# Interface replacements in a minibinder against a Bacillota nitroreductase domain-containing protein

The surface covered by the binder consisted mostly of loops, together with part of a helix and a few strand residues, on a nitroreductase domain-containing protein from Bacillota. All structures and binding effects described here were computed, and none was tested by experiment.

Target sequence: MSNVMEVIKKRSSTRGYTSEPLTEEELNALIHAGLQAPTAANRQEIHFTVLNGDNPILAELEEEKNRLREITAPLHNFYYEAPTVIILSADSEFRWSALDAGIAVENMALAAEELGLGNLIIGCIYDAMRGEKKAYFSQALKFPEKYEYEIAIAFGHKAVLKEPHTYDADAQVTFL

Starting binder, 76 residues: SESEADFETDEGFDRMYAKLLRRFEAISPLVDEKDRAKIQEAMEQAADPSLSKEEQRAALREFRSQVLQAEGDLLY

Predicted starting complex, target first:
């Protein structure tokens, strides 16, 4: 088990995956990492829809994303062929749902890095999930009643390596 | 909002191309290497004087599509 600070340092977004599926143990570890995230008032209101393997809903989401974003010559799908996509939804009437989803998805990303898996947090399907086909996708993805898409994440074995980003702490940090 | 119809004229083409160049330059260091290479190819073909106007417009459509995709892909 790695030091958590090293995992945070190493995590990067992976934009290329092999077709090798996650093991049941790997998938369960990622789900547990998401479930263990803190939530406002301990609401535990984040719902996880797991797409493990081929599912036609992924092609439908890709098509609607491309239609809305005017992508007529796509280079790849939004999950870069990752074998696992997990979609997070939450109570649309709770002010903290988006923050709670962000905390959960980052827990999952760090757990993936510890397991040696690639991860990619996915924002590009937001308009597809919240536009005119919202009811259709919410039903197809089995979101709880009054839940809305917040964020998604892809997981798989890395086909490419990417260095973590750098930052300028002097530009972003102020001590008082 | 801009559309593919905007570049049916030489003026519209040039305006769209210049806009896409600025957008691509802004994101290029962040774009996945494989995608960046494909976008670069479409960008160069759209400005390639050895290609017909029809071929250049087709390349501009690809360039636009790929820049729009890359911007969305970077939403994390």
């Amino acid at each position: 088990m790695s030091n958590v600070m090293e995992v945070i340092k190493k995590r990067s977004s992976t934009r290329g995956y092999t077709s090798e599926p996650l093991t049941e143990e790997e998938l369960n570890a990622l789900i547990h990492a998401g479930l263990q995230a803190p939530t406002a008032a301990n609401r535990q209101e984040i719902h996880f829809t797991v797409l493990n393997g081929d599912n036609p809903i992924l092609a439908e989401l890709e098509e609607e994303k491309n239609r809305l974003r005017e992508i007529t010559a796509p280079l790849h799908n939004f999950y870069y062929e990752a074998p696992t996509v997990i979609i997070l939804s939450a109570d649309s009437e709770f002010r903290w749902s988006a923050l709670d989803a962000g905390i959960a998805v980052e827990n999952m990303a760090l757990a993936a890095e510890e397991l040696g898996l690639g991860n990619l947090i996915i924002g590009c399907i937001y308009d597809a999930m919240r536009g005119e086909k919202k009811a259709y996708f919410s039903q197809a993805l089995k979101f709880p009643e009054k839940y809305e898409y917040e964020i998604a994440i892809a997981f798989g074995h890395k086909a490419v390596l990417k260095e973590p980003h750098t930052y300028d702490a002097d530009a972003q940090v102020t001590f008082l | 909002s801009e559309s593919e119809a905007d570049f049916e004229t030489d003026e519209g083409f040039d305006r769209m191309y210049a806009k896409l160049l600025r957008r691509f330059e802004a994101i290029s260091p962040l774009v996945d290497e494989k995608d960046r290479a494909k976008i670069q190819e479409a960008m160069e073909q759209a400005a390639d004087p050895s290609l017909s106007k029809e071929e250049q417009r087709a390349a501009l459509r690809e360039f636009r599509s790929q820049v729009l995709q890359a911007e969305g892909d970077l939403l994390y």

The binder faced this surface with helix 3, helix 4 and its C-terminal tail. Each step applied a pair of replacements to the working design, meaning the best design up to that point, and was judged against it.

## Helix 4 and the tail

In step 1, S65K and Y76I were expected to lower affinity sharply. Binder S65 had hydrogen-bonded to the backbone of target T72 and A73, while the terminal Y76 lay against target I121 and I151. The variant could not be placed reliably, so its contacts were unknown.

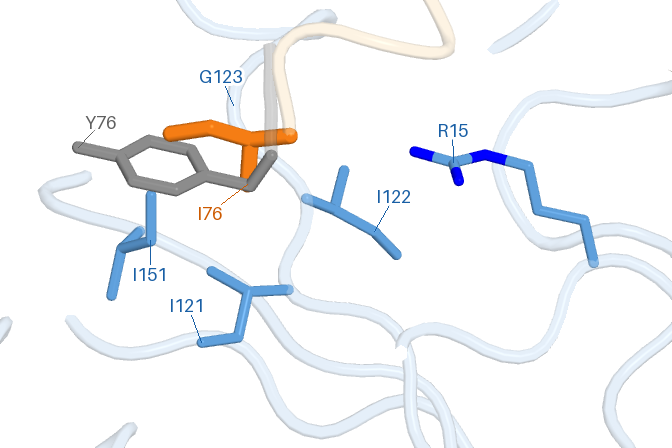
Y76I is shown near target I121 and I151, with the old side chain in gray, the new one in orange and target residues in blue. The close-ups each come from a single predicted structure, whose polar contacts are dashed; some don't hold up in repeat predictions, and the text doesn't count them.

For step 2, D73Y with L74E, the prediction was much weaker binding. Binder D73 had hydrogen-bonded to target H76 and Y80 and, through its backbone, to target R15, which binder L74 only grazed. No dependable complex emerged, although a bulky ring may have fitted this polar site poorly.

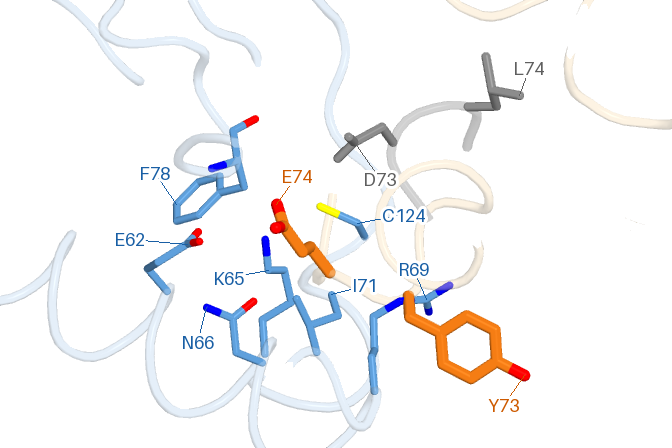
D73Y and L74E are shown near target K65, R69 and C124, with the variant laid onto the earlier pose.

With D73N and Y76F in place in step 3, the modelled binder fell far behind the working design. N73 kept the bonds to target R15 and Y80 but not H76, and F76 still met target I121 and I151. Binder S65 also lost hold of target T72 and A73. Removing the charge or the hydroxyl could have been responsible.

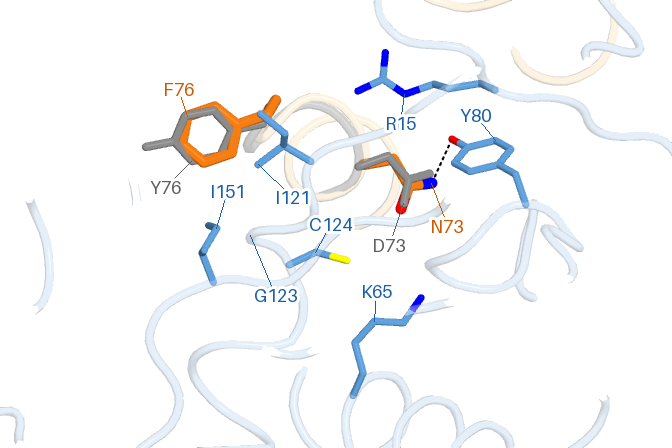
D73N and Y76F are shown with target R15, Y80, I121 and I151.

In step 4, Q66E and Q69G were expected to reduce affinity greatly. Both glutamines had touched target L75, and binder Q69 had also contacted target I71 and P74 and bonded to the backbone of L75 and H76. The new binding mode was uncertain, but glycine offered no side chain to reproduce this network.

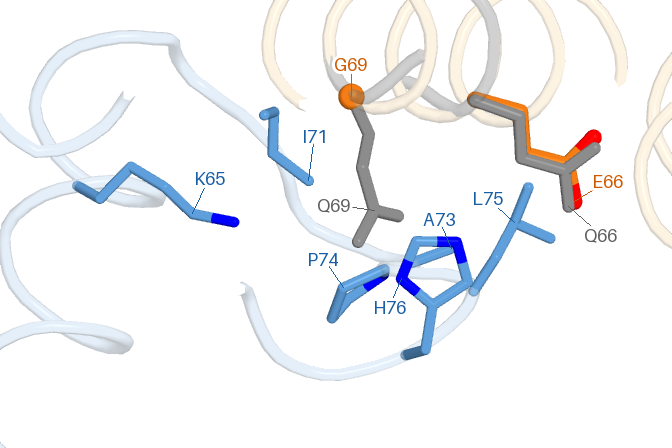
Q66E and Q69G are shown beside target I71, P74, L75 and H76.

## Around helix 3

Step 5 tested D32P with E62K, and the prediction was essentially unchanged binding. Binder P32, in a loop, rested against target R15, and K62, in helix 4, against target A73, where the original residues had made only glancing contact. Binder E2 came near the like-charged target E70, possibly offsetting any benefit. Neither replacement was kept.

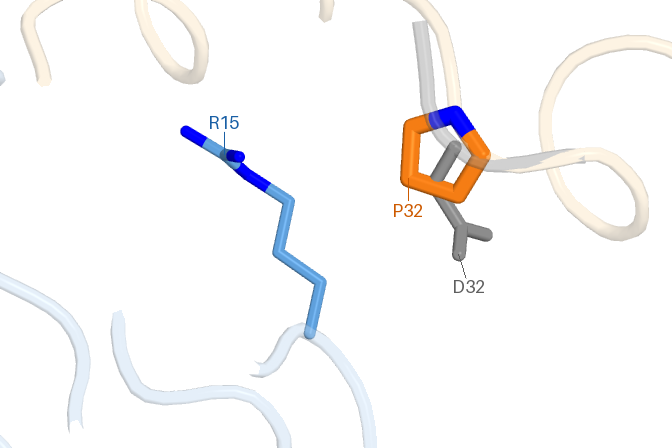
D32P is shown next to target R15.

Carrying E4N and D35T in step 6, the binder was predicted to bind far less well than the working design. Position 4, in helix 1, had no stable target contact before or after. In helix 3, D35 had leaned on target L75 and hydrogen-bonded to H76, whereas T35 merely brushed L75. That lost bond was a plausible cause, though it was not tested alone.

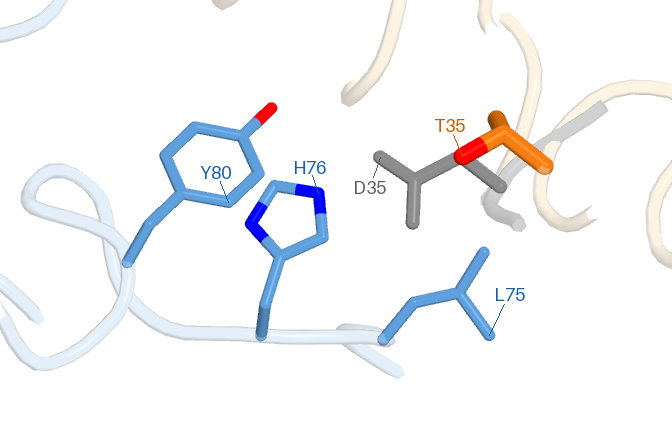
D35T is shown with target L75, H76 and Y80.

## The end of helix 4 and its junction with the tail

In step 7, R64H and D73P were expected to weaken binding severely. Binder R64 had formed a salt bridge with target E70, and D73 had bonded to target R15, H76 and Y80. No trustworthy pose was obtained. Histidine is mostly uncharged, and proline lacks both the carboxylate and a backbone NH, so either site could have suffered.

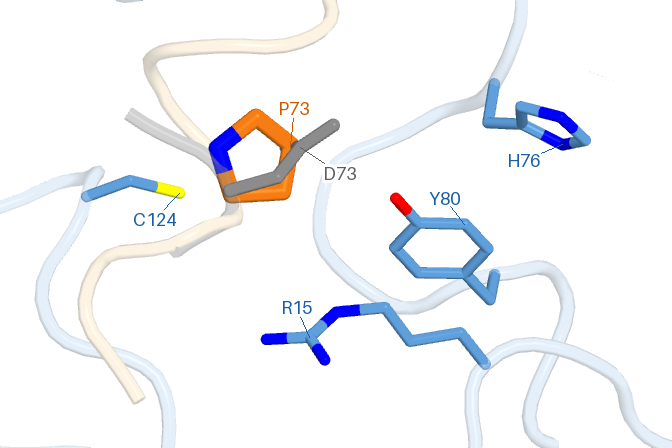
D73P is shown with target R15, H76 and Y80.

For Q69L with L75Y in step 8, the computed result was a large loss of binding. Leucine could not supply the side-chain hydrogen bonds that binder Q69 had made to the target backbone at L75 and H76. Binder L75 had touched target G123 and paired with it backbone to backbone. The variant's own position remained unresolved.

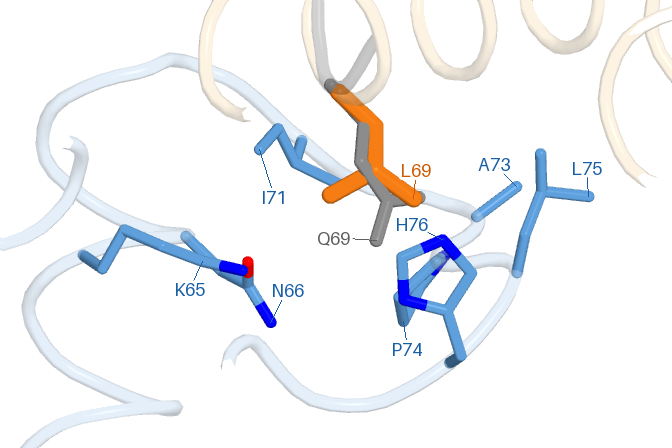
Q69L is shown near target I71, P74, L75 and H76, with the variant laid onto the earlier pose.

With G72P and L75S in step 9, the modelled binder greatly underperformed the working design. Binder G72 had skimmed target R69 and C124, close to where binder L75 met target G123. Proline may have distorted helix 4, but no reliable complex was available to check this.

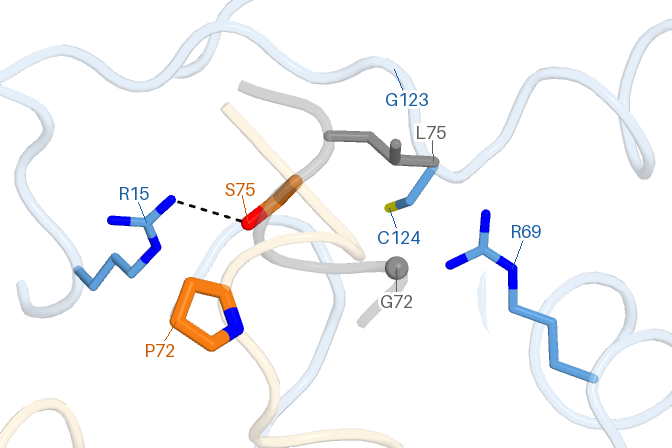
G72P and L75S are shown near target R69, G123 and C124.

In step 10, L68V and D73G were expected to cut affinity substantially. Binder V68 settled against target R69 and I71, and binder R64 gained bonds to the target backbone. G73, however, kept only its backbone bond to target R15, suggesting that losing target H76 and Y80 outweighed those gains.

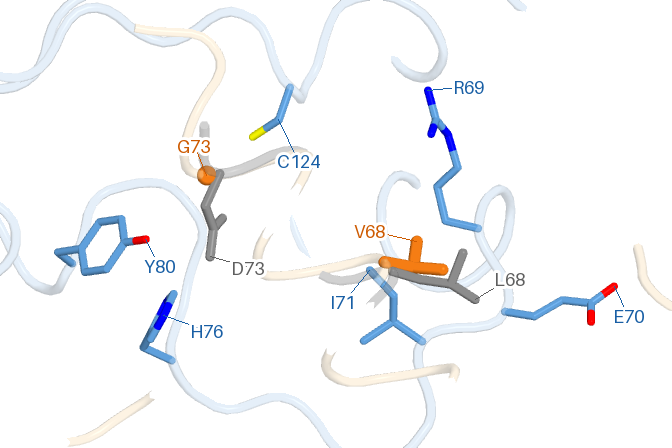
L68V and D73G are shown with target R69, I71, H76 and Y80.

Step 11 paired L68N with L75E, and predicted binding stayed about the same. Binder N68 hydrogen-bonded to the backbone of target R69 and E70, which leucine had scarcely reached. Binder E75 traded target G123 for a salt bridge with R69, and binder Y76 lost its backbone bond to target S13. Gains and losses apparently balanced, and the pair was not retained.

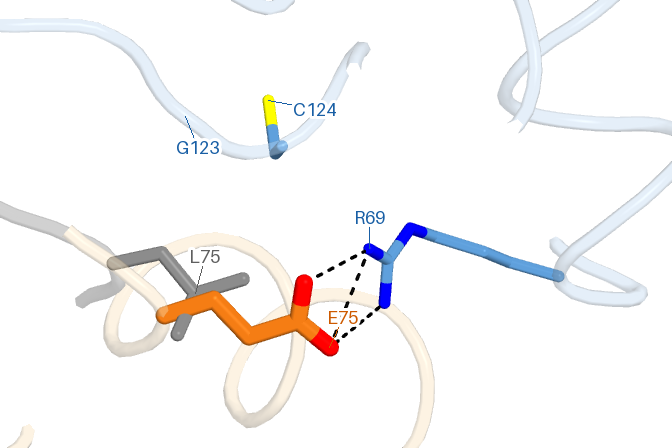
L75E is shown with target R69, G123 and C124.

With R64K and Y76A in step 12, the binder was predicted to trail the working design by a wide margin. Neither new residue held a steady contact: lysine kept the charge but not the salt bridge to target E70, and alanine fell short of target I121 and I151. Binder L75 also left target G123, suggesting that the aromatic ring had helped seat the tail.

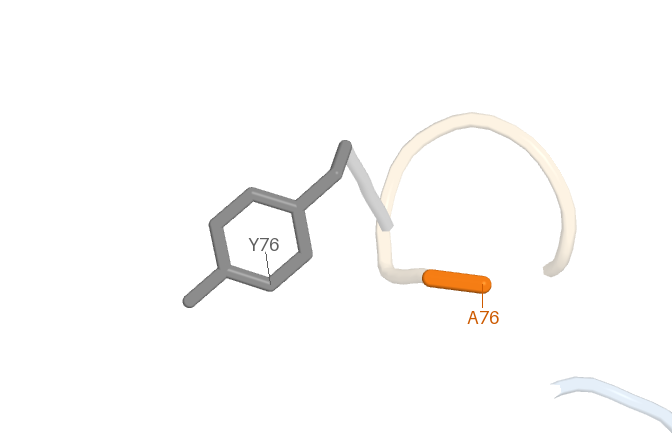
Y76A is shown with the old binder laid onto the new pose and no target residue near enough to draw.

## The faces toward target L75 and R69

In step 13, E2D and K38A were expected to raise affinity. Binder position 2 had no persistent target contact in either form. In helix 3, A38 touched target L75 as lysine had, while binder Q69 no longer nestled against that leucine. Alanine may have favored the helix, but the contacts did not explain the gain. Both replacements entered the working design.

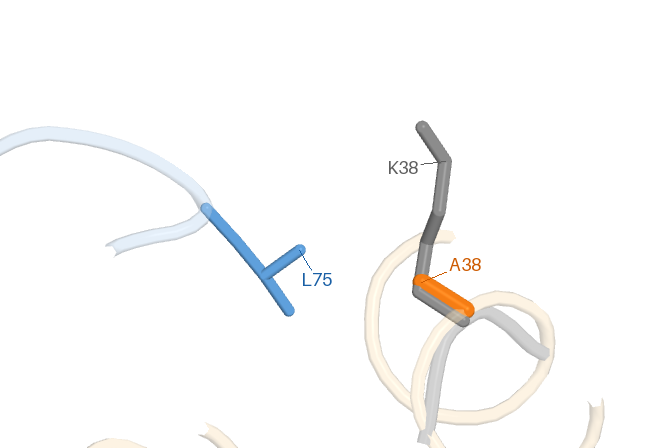
K38A is shown beside target L75.

For step 14, E62K with L75E, the prediction was reduced binding. Binder K62 met target A73, and E75 again exchanged target G123 for a salt bridge with R69. Contacts were lost between binder A38 and target L75, and between the binder Y76 backbone and target S13. Each replacement had earlier belonged to a neutral pair, so their effects seemed to depend on context.

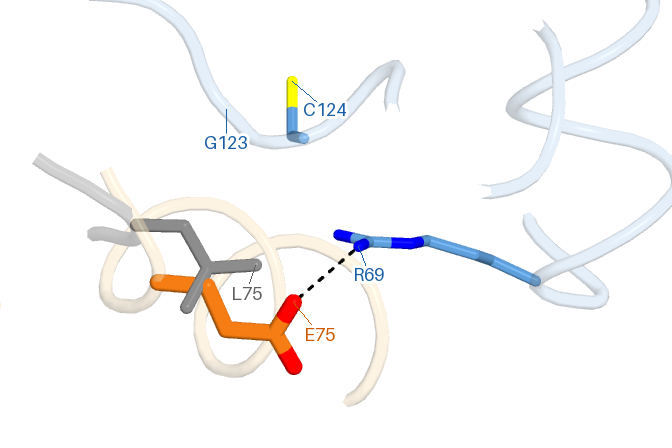
L75E is shown near target R69, G123 and C124.

With Q66F and L68F in step 15, the binder was predicted to outbind the working design. Binder F66 covered target A73 as well as L75, and F68 lay against target E70, as leucine had in the working design. Binder Q69 regained its close fit to target L75 and added a hydrogen bond to H76. An aromatic ring plausibly suited the nonpolar alanine and leucine patch, although neither replacement was isolated. Both were carried forward.

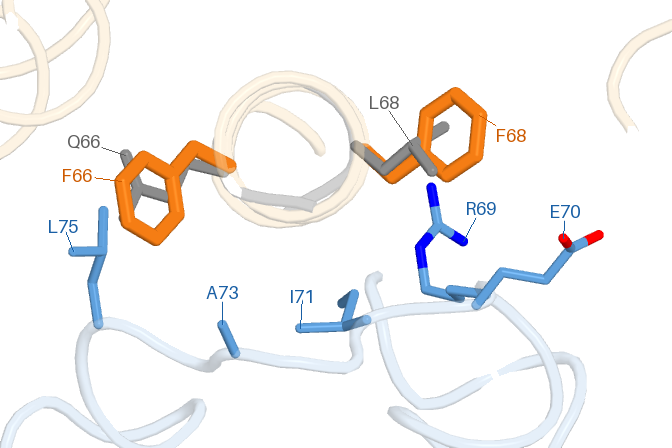
Q66F and L68F are shown with target E70, A73 and L75.

In step 16, S65V and D73E were expected to lower affinity steeply. Binder V65 touched target I71 but had no hydroxyl for the backbone of T72 and A73. The longer E73 reached target K65 in a salt bridge and gave up H76. Binder F66 and F68 also lost target A73 and E70, respectively, as though the helix had shifted.

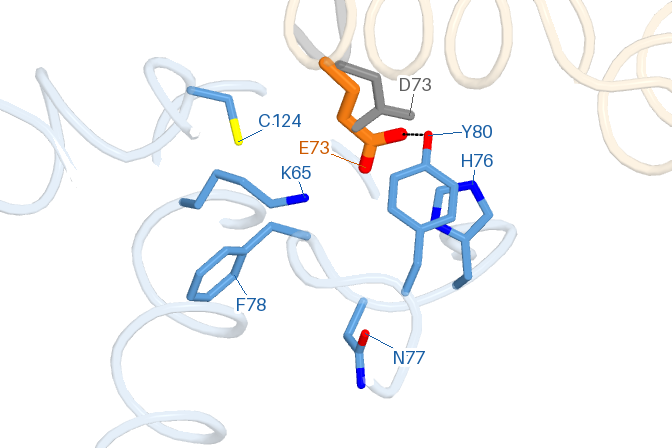
D73E is shown with target K65, H76 and Y80.

Step 17 combined G72W with L75N, and the computed outcome was far weaker binding. Binder W72 spread over target K65, R69 and D127, while N75 contacted target L120, I122 and C124, and both bonded to the target backbone. Meanwhile binder A38 left target L75, and binder Q69 loosened its hold on target H76. Added bulk at this end may have unseated the other side of the interface.

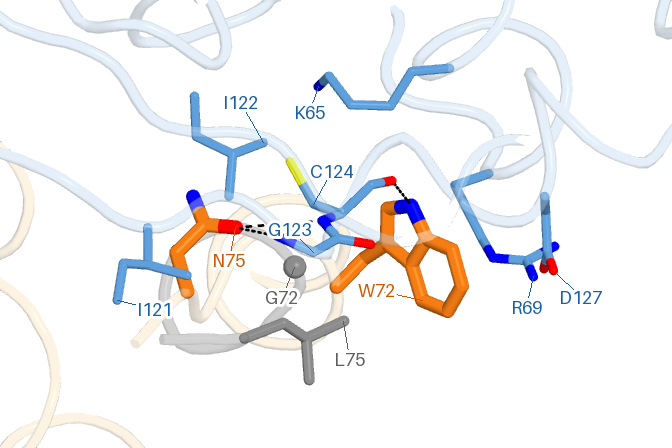
G72W and L75N are shown with target K65, R69, I122, C124 and D127.

With F66Q and G72D in step 18, the modelled binder underperformed the working design. Binder D72 gained a salt bridge with target R69, but the restored Q66 reached target L75 without A73. The contacts that binder Q69 had gained in step 15 disappeared, as did that of F68 with target E70. This was consistent with a contribution from F66, although G72D could also have been costly.

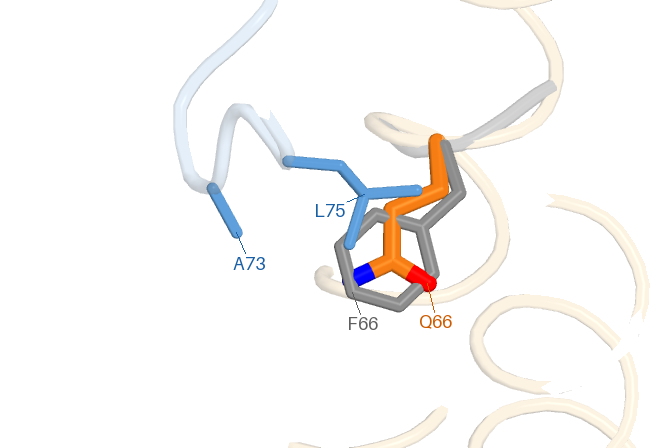
F66Q is shown beside target A73 and L75.

## The interface as a whole

The best design was that of step 15, which carried E2D, K38A, Q66F and L68F. It was predicted to bind better than the starting binder, and its interface was modelled with confidence.

Final binder: SDSEADFETDEGFDRMYAKLLRRFEAISPLVDEKDRAAIQEAMEQAADPSLSKEEQRAALREFRSFVFQAEGDLLY

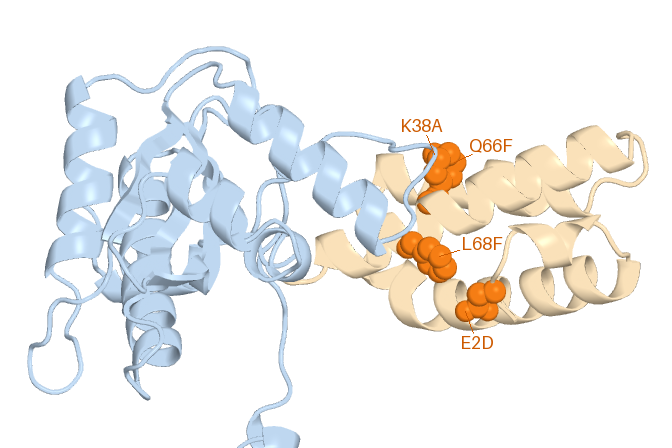
The final complex is shown with the target in pale blue, the binder in pale orange and the side chains that differ from the start as orange spheres.

The predictions favored a binder that held the target loop from E70 to H76 with both polar and nonpolar side chains, although paired replacements left each position's role an inference. The polar set comprised binder R64 for target E70, S65 and Q69 for the loop backbone, D35 for target H76, and D73 for target H76 and Y80. Around it, the preferred binder had a small alanine at 38 and phenylalanines at 66 and 68. In the tail, it kept L75 against target G123 and the aromatic Y76 against target I121 and I151.

The predictions disfavored every pair that replaced binder S65, Q69, G72, D73 or Y76, even with close relatives at 73 and 76. They also argued against proline or bulky rings at 72 and 73, and against new salt bridges to target K65 or R69 gained at the expense of existing contacts.